# Fitting a nanobody to a Dictyostelium enzyme

A protein surface crowded with charges is awkward to bind. Its polar groups are already satisfied by water, and acids sit so close to bases that a side chain attracted to one may be repelled by its neighbor. That is the problem at this patch of helices and loops on the probable adenine phosphoribosyltransferase of Dictyostelium discoideum.

The target: MQESKYQELQKQAEKSVKESMTLFQDWPNKGVGFQDISNLFLCYDKFSDVLDYYEHRFSDVDLVVGLEARGFILGTAFAQRMKLPMMMIRKKGKLPGPCFRESYKKEYGTDEFEVQEKALSKVVVKPSKKYHVLIMDDILAPGGTMAASIELTKKVLINNGIKDFKISTSLISSIKVLNGKEKIYEKYNDVSVDIIIEM

The starting nanobody: QVQLQESGGGLVQPGGSLRLSCAASGFMEEIRLMSWVRQAPGKGLEVVSDISGSTGKTYYADSVRGRFTISRDNAKNTLYLQMNSLKPEDTAVYYCAKLASFTDEIEFEYRGPGTQVTVSS

The two are predicted to dock like this:
């Protein structure tokens, strides 16, 4: 099998992310290495390279889920590119109406994510196809936010009568030493994790 | 239900040209990528080319780059593949498709029945 165009797009996306990534040591606290992808959003061409890769990688997605806050940017851009609906998952207290909630541990304490129980009430489901959901965020750290988001997404899908589904996750980068990818795979053997640059 | 129908295949001499067409019927809208995929005798599937419905960007396998041109007529919902400078190794069944996967394991979401292209002296 020859090298696919998918591999070409992947290499270009990796290059564009690397050129846009800035590392800040000891921010916001001493000992923290912050991976800043803000320049990706400033450069149309580099951002487009990432979306071209996602278009091929996730060509059969039915729903995009964006995680607060930079997942909204990535998720909205991709959903608009692909003419897909997008669902928001937010930090506790940011969404009106009845919500499902999931706690996750962070470096200093715990927090909660939430999603509206009726978030998908206006979404058309194609019953002859396994429903494919893509959860998008910028950085995979220990994986707590992603695990919570997977649980919330499953709850909303089931609550809306969607029982035959597949979940993929997409992140620009990871903090590899925190083993977030491994932790997701340990908990969810049916969820894929796509990371453009593992660091 | 989306149905895809290829046409334009046939027997051609090396160095010749063919233009494949793919008509979609029952096609609803959400074409993100449309692809030409070929299968040579006894070989696996190869993505020859695709075109983004959102950006119009085109992509080609190295084996056909510079010889084949993919295009799409959005008004007619028809996909084309212009094949120039044909070689015996281009002999294959050519499928018009919407793929579910572009990774190492090509997976069709929809495809037509295929059209045979034979390049032979």
């Amino acid at each position: 099998m020859q090298e696919s165009k998918y591999q070409e797009l992947q290499k270009q996306a990796e290059k564009s992310v690397k050129e846009s990534m800035t590392l800040f040591q000891d921010w916001p606290n001493k000992g923290v290495g912050f991976q800043d992808i803000s320049n990706l959003f400033l450069c149309y061409d580099k951002f487009s390279d990432v979306l071209d890769y996602y278009e091929h990688r996730f060509s059969d997605v039915d729903l995009v889920v964006g995680l607060e806050a930079r997942g909204f940017i990535l998720g909205t851009a991709f959903a608009q590119r692909m003419k897909l609906p997008m669902m928001m998952i937010r930090k506790k207290g940011k969404l009106p109406g009845p919500c499902f909630r999931e706690s996750y541990k962070k470096e200093y304490g715990t927090d909660e994510f939430e999603v509206q129980e009726k978030a998908l009430s206006k979404v058309v489901v194609k019953p002859s196809k396994k429903y494919h959901v893509l959860i998008m965020d910028d950085i995979l750290a220990p994986g707590g936010t992603m695990a919570a988001s997977i649980e919330l997404t499953k709850k909303v899908l089931i609550n809306n009568g969607i029982k035959d589904f597949k979940i993929s996750t997409s992140l620009i980068s990871s903090i590899k030493v925190l083993n977030g990818k491994e932790k997701i795979y340990e908990k969810y053997n049916d969820v894929s994790v796509d990371i453009i640059i593992e660091m | 239900q989306v149905q895809l129908q290829e046409s334009g295949g046939g027997l051609v001499q090396p160095g010749g040209s063919l233009r494949l067409s793919c008509a979609a019927s029952g096609f609803m809208e959400e074409i993100r990528l449309m692809s030409w995929v070929r299968q040579a005798p006894g070989k696996g599937l190869e993505v020859v080319s695709d075109i983004s419905g959102s950006t119009g960007k085109t992509y080609y396998a190295d084996s056909v780059r510079g010889r084949f041109t993919i295009s799409r007529d959005n008004a007619k919902n028809t996909l084309y593949l212009q094949m120039n400078s044909l070689k015996p190794e281009d002999t294959a069944v050519y499928y018009c498709a919407k793929l579910a996967s572009f990774t190492d394991e090509i997976e069709f979401e929809y495809r037509g029945p295929g059209t045979q292209v034979t390049v032979s002296s």

Residues are numbered sequentially along each chain, not by an antibody scheme. All structures here are computed, as is every verdict on whether a swap helps, harms or preserves binding. Each mutant is built on and compared with the working design, the best so far. Swaps are always in the binder, whose binding loops are CDR1, CDR2 and CDR3.

1. L99→H + E109→H. In CDR3, L99 hydrogen-bonds through its backbone to target S59, while E109 only grazes target D60 and K129. Predicted affinity is lower. The mutant cannot be placed reliably on the target, so its contacts are unknown. Losing either a hydrophobic side chain or an acid near a lysine could be responsible.

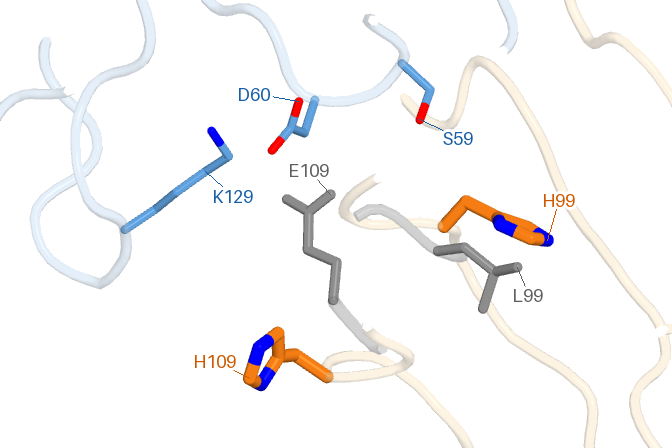
L99→H + E109→H near target S59, D60 and K129, with old side chains in gray, new ones in orange and target residues in blue. In every panel, a dashed line is a polar contact in that particular model; some don't hold up in repeat predictions, and the text doesn't count them.

2. E30→D. This shortens a CDR1 acid that has no lasting contact with the target. The predicted effect is negative, and the binding position becomes uncertain. The charge is unchanged, and the contacts do not explain the loss.

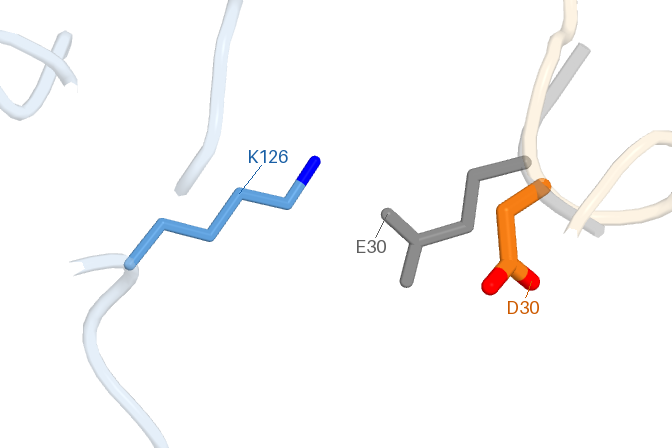
E30→D, shown with target K126.

3. T55→Y + K57→R. In CDR2, T55 rests against target R81, and K57 forms a salt bridge with target D52. The modelled interaction gets weaker, with no dependable structure. Both replacements are bulkier and may crowd the target helices, though neither is tested alone.

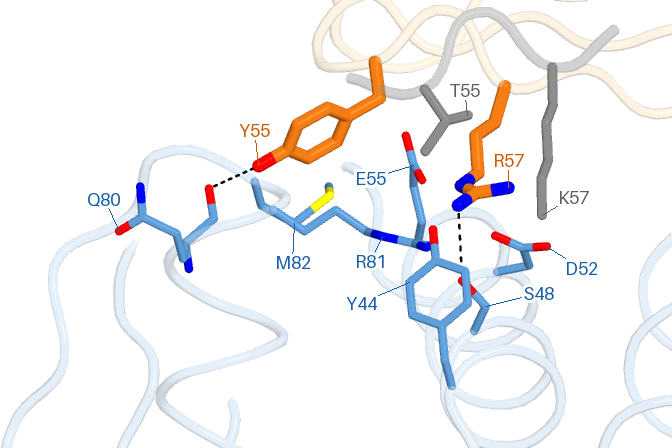
T55→Y + K57→R among target residues including S48, D52, E55 and R81.

4. D50→S + A100→D. D50 in CDR2 pairs with the charge of target K5 and hydrogen-bonds to target H56, while A100 in CDR3 lies against target D60. The pair is computed to be unfavorable, so the starting sequence remains the working design. No clear arrangement emerges, but removing a salt bridge and placing one acid beside another are both plausible costs.

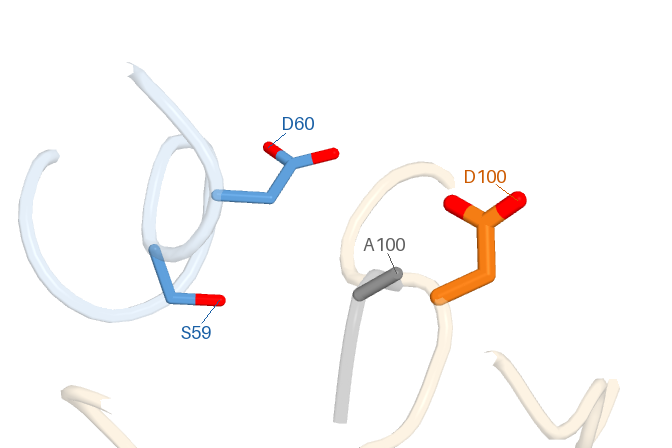
A100→D beside target S59 and D60.

5. I31→G + A100→K. I31 in CDR1 has no consistent partner, and A100 touches target D60. Predicted affinity is higher, and both swaps enter the working design. The nanobody shifts: G31 brushes target E55 and R81 through K83, and the backbones of K100 and S101 bond to target S59. Binder E30 gains a salt bridge to target K83 and binder V47 meets target Q2, while binder D50 and R65 lose their bonds to target H56 and E8, respectively. The lysine makes no salt bridge, so the benefit may come from this reseating, which cannot be assigned to either swap.

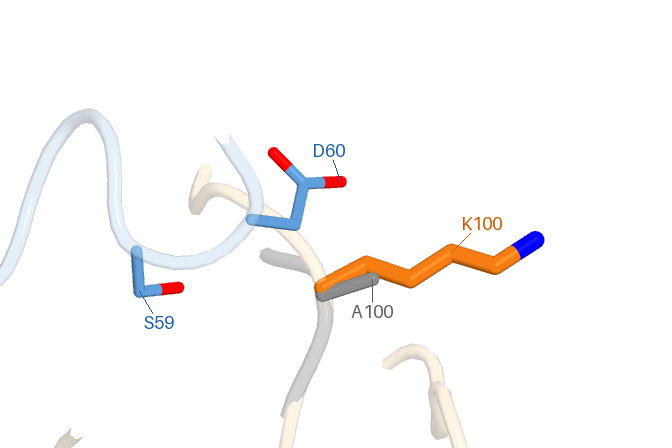
A100→K beside target S59 and D60.

6. S101→L + F102→V. In CDR3, S101 sits against target F58 and hydrogen-bonds with target S59 and D60, while F102 leans on target Q2 and Y6. The mutant is predicted to destabilize the complex severely and yields no trustworthy structure. Leucine may be too large for this close approach to the target loop, or valine too short to replace the ring's packing.

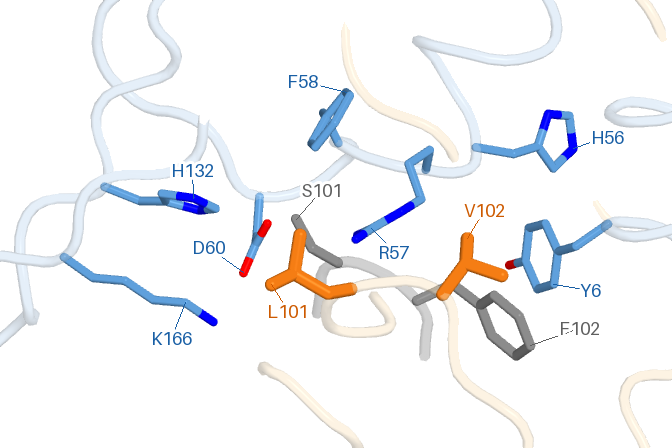
S101→L + F102→V with target residues including Y6, H56, F58 and D60.

7. G53→Y + I106→S. G53 in CDR2 makes glancing contact with target E55, as I106 in CDR3 does with target Q2. Predicted affinity is much lower, and the placement is unresolved. Such light contacts explain little, although tyrosine may not fit the space or backbone shape that glycine allows.

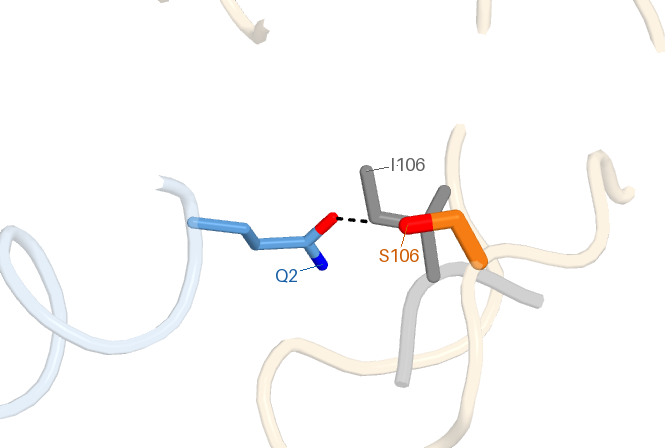
I106→S near target Q2.

8. S52→H. This CDR2 serine hydrogen-bonds to target E55. The predicted effect is strongly negative, leaving no reliable view of the histidine. A small hydroxyl probably reaches the carboxylate at a distance that a bulky ring cannot match.

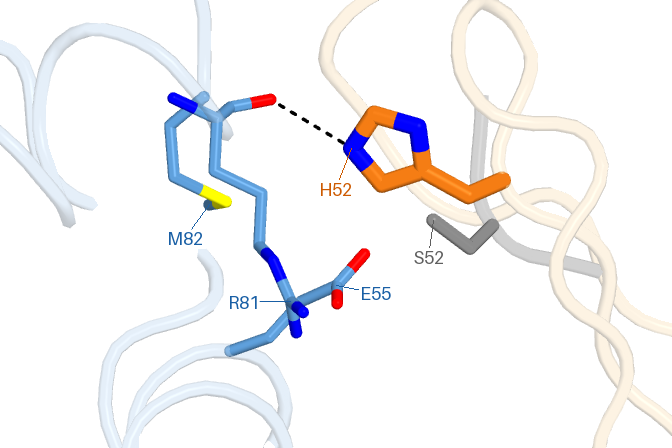
S52→H with target E55, R81 and M82.

9. T103→G. This CDR3 threonine touches target Y6 in the starting complex but has no regular partner in the working design. Predicted affinity is essentially unchanged, and the swap is not kept. Glycine finds no partner either. Binder E109 gains a salt bridge to target K129, while binder S101 loses bonds to the backbone of target S59 and D60, changes that may offset each other.

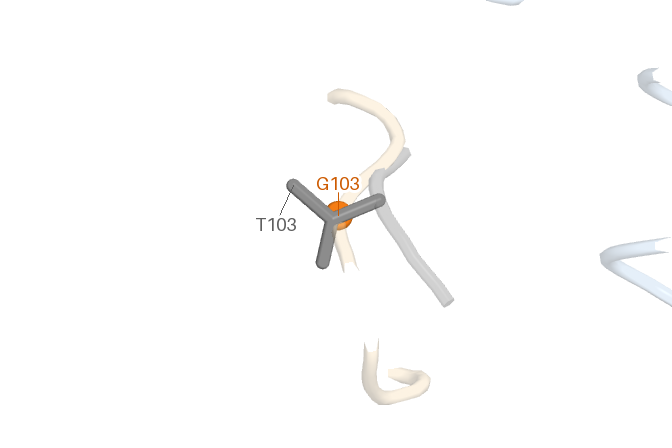
T103→G, with no target residue near enough to draw.

10. G31→R. The CDR1 glycine skims target E55, R81, M82 and K83. The modelled interaction gets far weaker, and no definite binding position remains. Arginine would bring bulk and positive charge toward two basic target residues, which probably conflicts with the nanobody's shifted position.

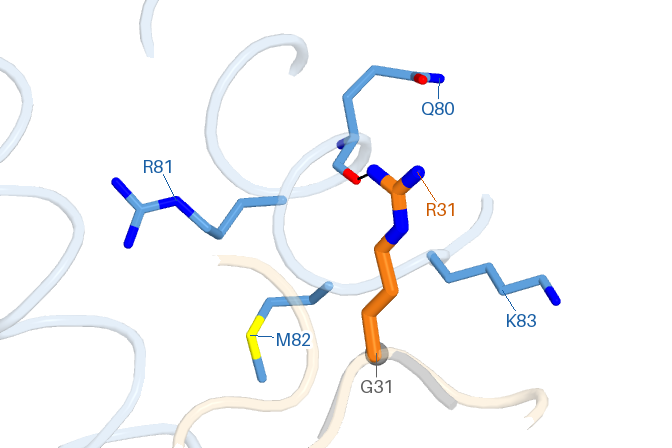
G31→R alongside target Q80, R81, M82 and K83.

11. S54→K. In CDR2, S54 nestles against target R81 and hydrogen-bonds to its backbone. The swap is computed to be highly unfavorable. The new contacts cannot be established, but lysine likely gives up that short hydrogen bond while adding repulsion from the same basic patch.

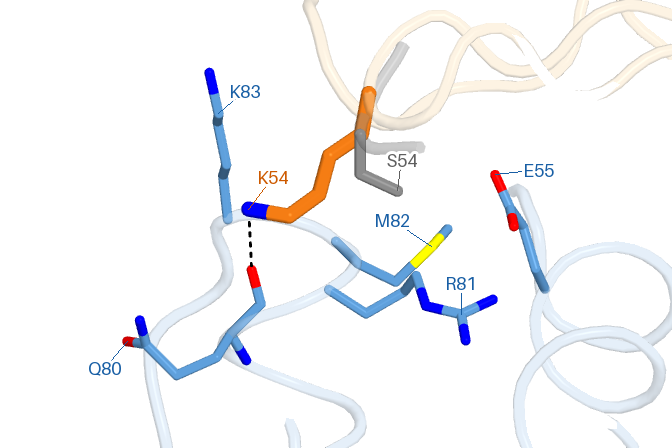
S54→K with target E55 and Q80 through K83.

12. L33→N. This CDR1 leucine lies across target E55 and H56. Predicted affinity is far lower, with no credible model of the complex. Even polar residues offer nonpolar surface along their carbon chains and ring faces, and leucine presumably covers it better than an amide that needs hydrogen-bond partners.

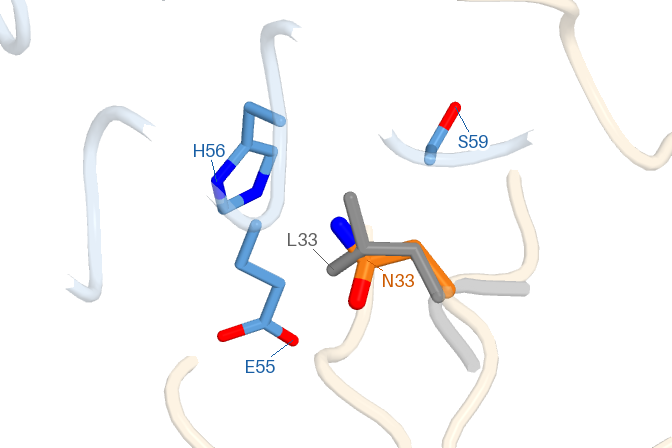
L33→N with target E55, H56 and S59.

13. F102→R. The CDR3 ring contacts target Q2 and Y6. The swap is predicted to stabilize the complex greatly and joins the working design. R102 lies against target Y6 and H56, and its backbone hydrogen-bonds with target R57. It makes no salt bridge, so the likely advantage is a long, flexible side chain that keeps the packing while letting the main chain approach, something the earlier valine may be too short to do. There are trade-offs: binder R32 loses its packing against target M82, binder D50 loses its salt bridge to target K5, and binder R65 now sits near that lysine's like charge.

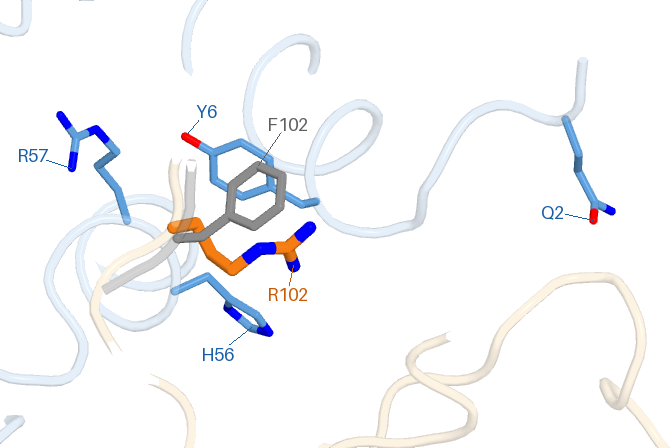
F102→R with target Q2, Y6, H56 and R57.

14. T103→G. The swap returns, now next to R102, with the threonine still lacking a stable contact. The predicted effect is about neutral, and threonine stays. The glycine backbone bonds to target Q2, and binder S101 gains a bond to the backbone of target R57. New hydrogen bonds need not pay off, perhaps because they only replace bonds to water.

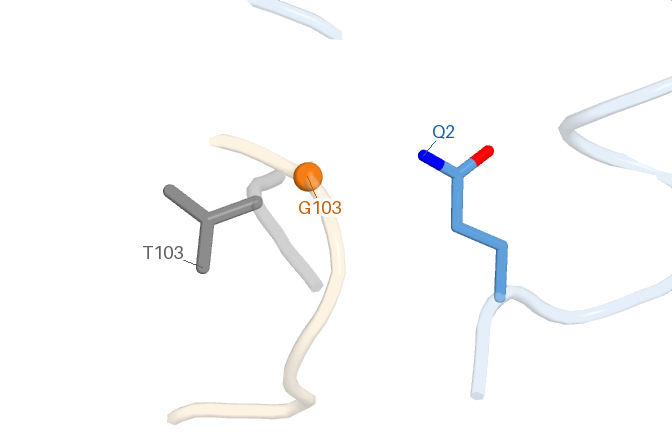
T103→G near target Q2.

15. S101→G. The serine touches target F58 and bonds to target S59 and D60 through both its hydroxyl and its backbone. The modelled interaction gets stronger, and the swap is kept. G101 retains the backbone bonds. Binder R32 now meets target L84 and binder E109 pairs with target K129, although binder E29 nears the like charge of target D62. The hydroxyl appears dispensable, and together with the leucine mutant this suggests that small size matters more here.

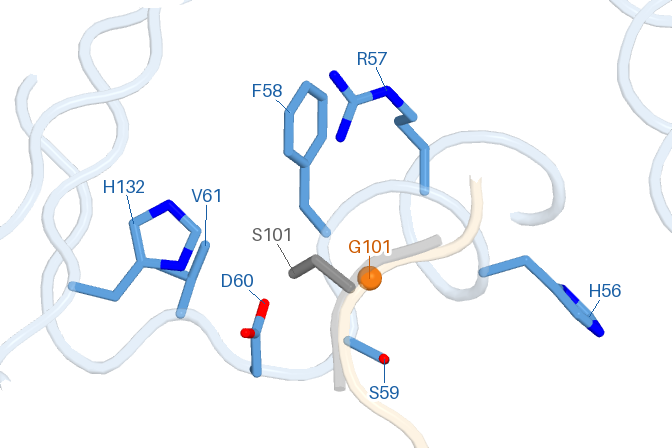
S101→G with target H56 through V61 and H132.

The best design carries I31→G + A100→K + S101→G + F102→R. Its predicted affinity is much higher than that of the starting nanobody, and its interface is modelled with confidence.

Its sequence: QVQLQESGGGLVQPGGSLRLSCAASGFMEEGRLMSWVRQAPGKGLEVVSDISGSTGKTYYADSVRGRFTISRDNAKNTLYLQMNSLKPEDTAVYYCAKLKGRTDEIEFEYRGPGTQVTVSS

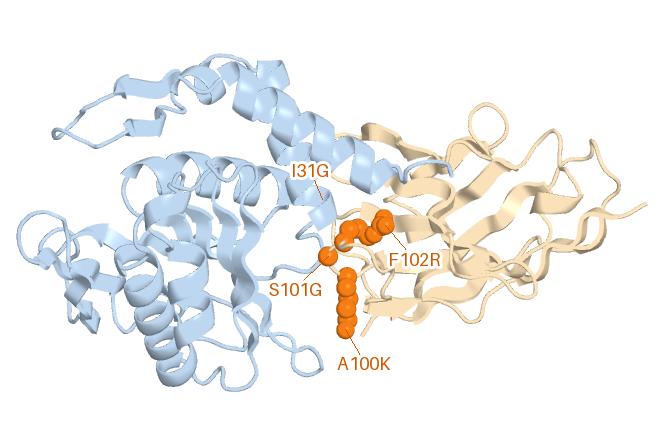
The whole final complex, with the target in pale blue, the binder in pale orange and side chains that differ from the start as orange spheres.

What does this target want from a binder? The predictions favor a CDR3 whose backbone lies close against it. Binder residues 99 to 101 hydrogen-bond to the target's S59–D60 loop, with glycine preferred at 101 and a long arginine at 102 reaching across target Y6 and H56. G31 and K100 are favored as a pair, while position 103 accepts threonine or glycine about equally.

Elsewhere on the binder, the predictions favor a hydrophobic L33 over target E55 and H56, and small hydroxyls at 52 and 54 for target E55 and the backbone of target R81. Modelled salt bridges surround this center, joining binder E29, E30, K57 and E109 to target K126, K83, D52 and K129, respectively. The changes to avoid, by the same predictions, are added bulk in CDR2, a polar amide at 33, and long positive side chains at 31 or 54, facing the target's basic R81 and K83.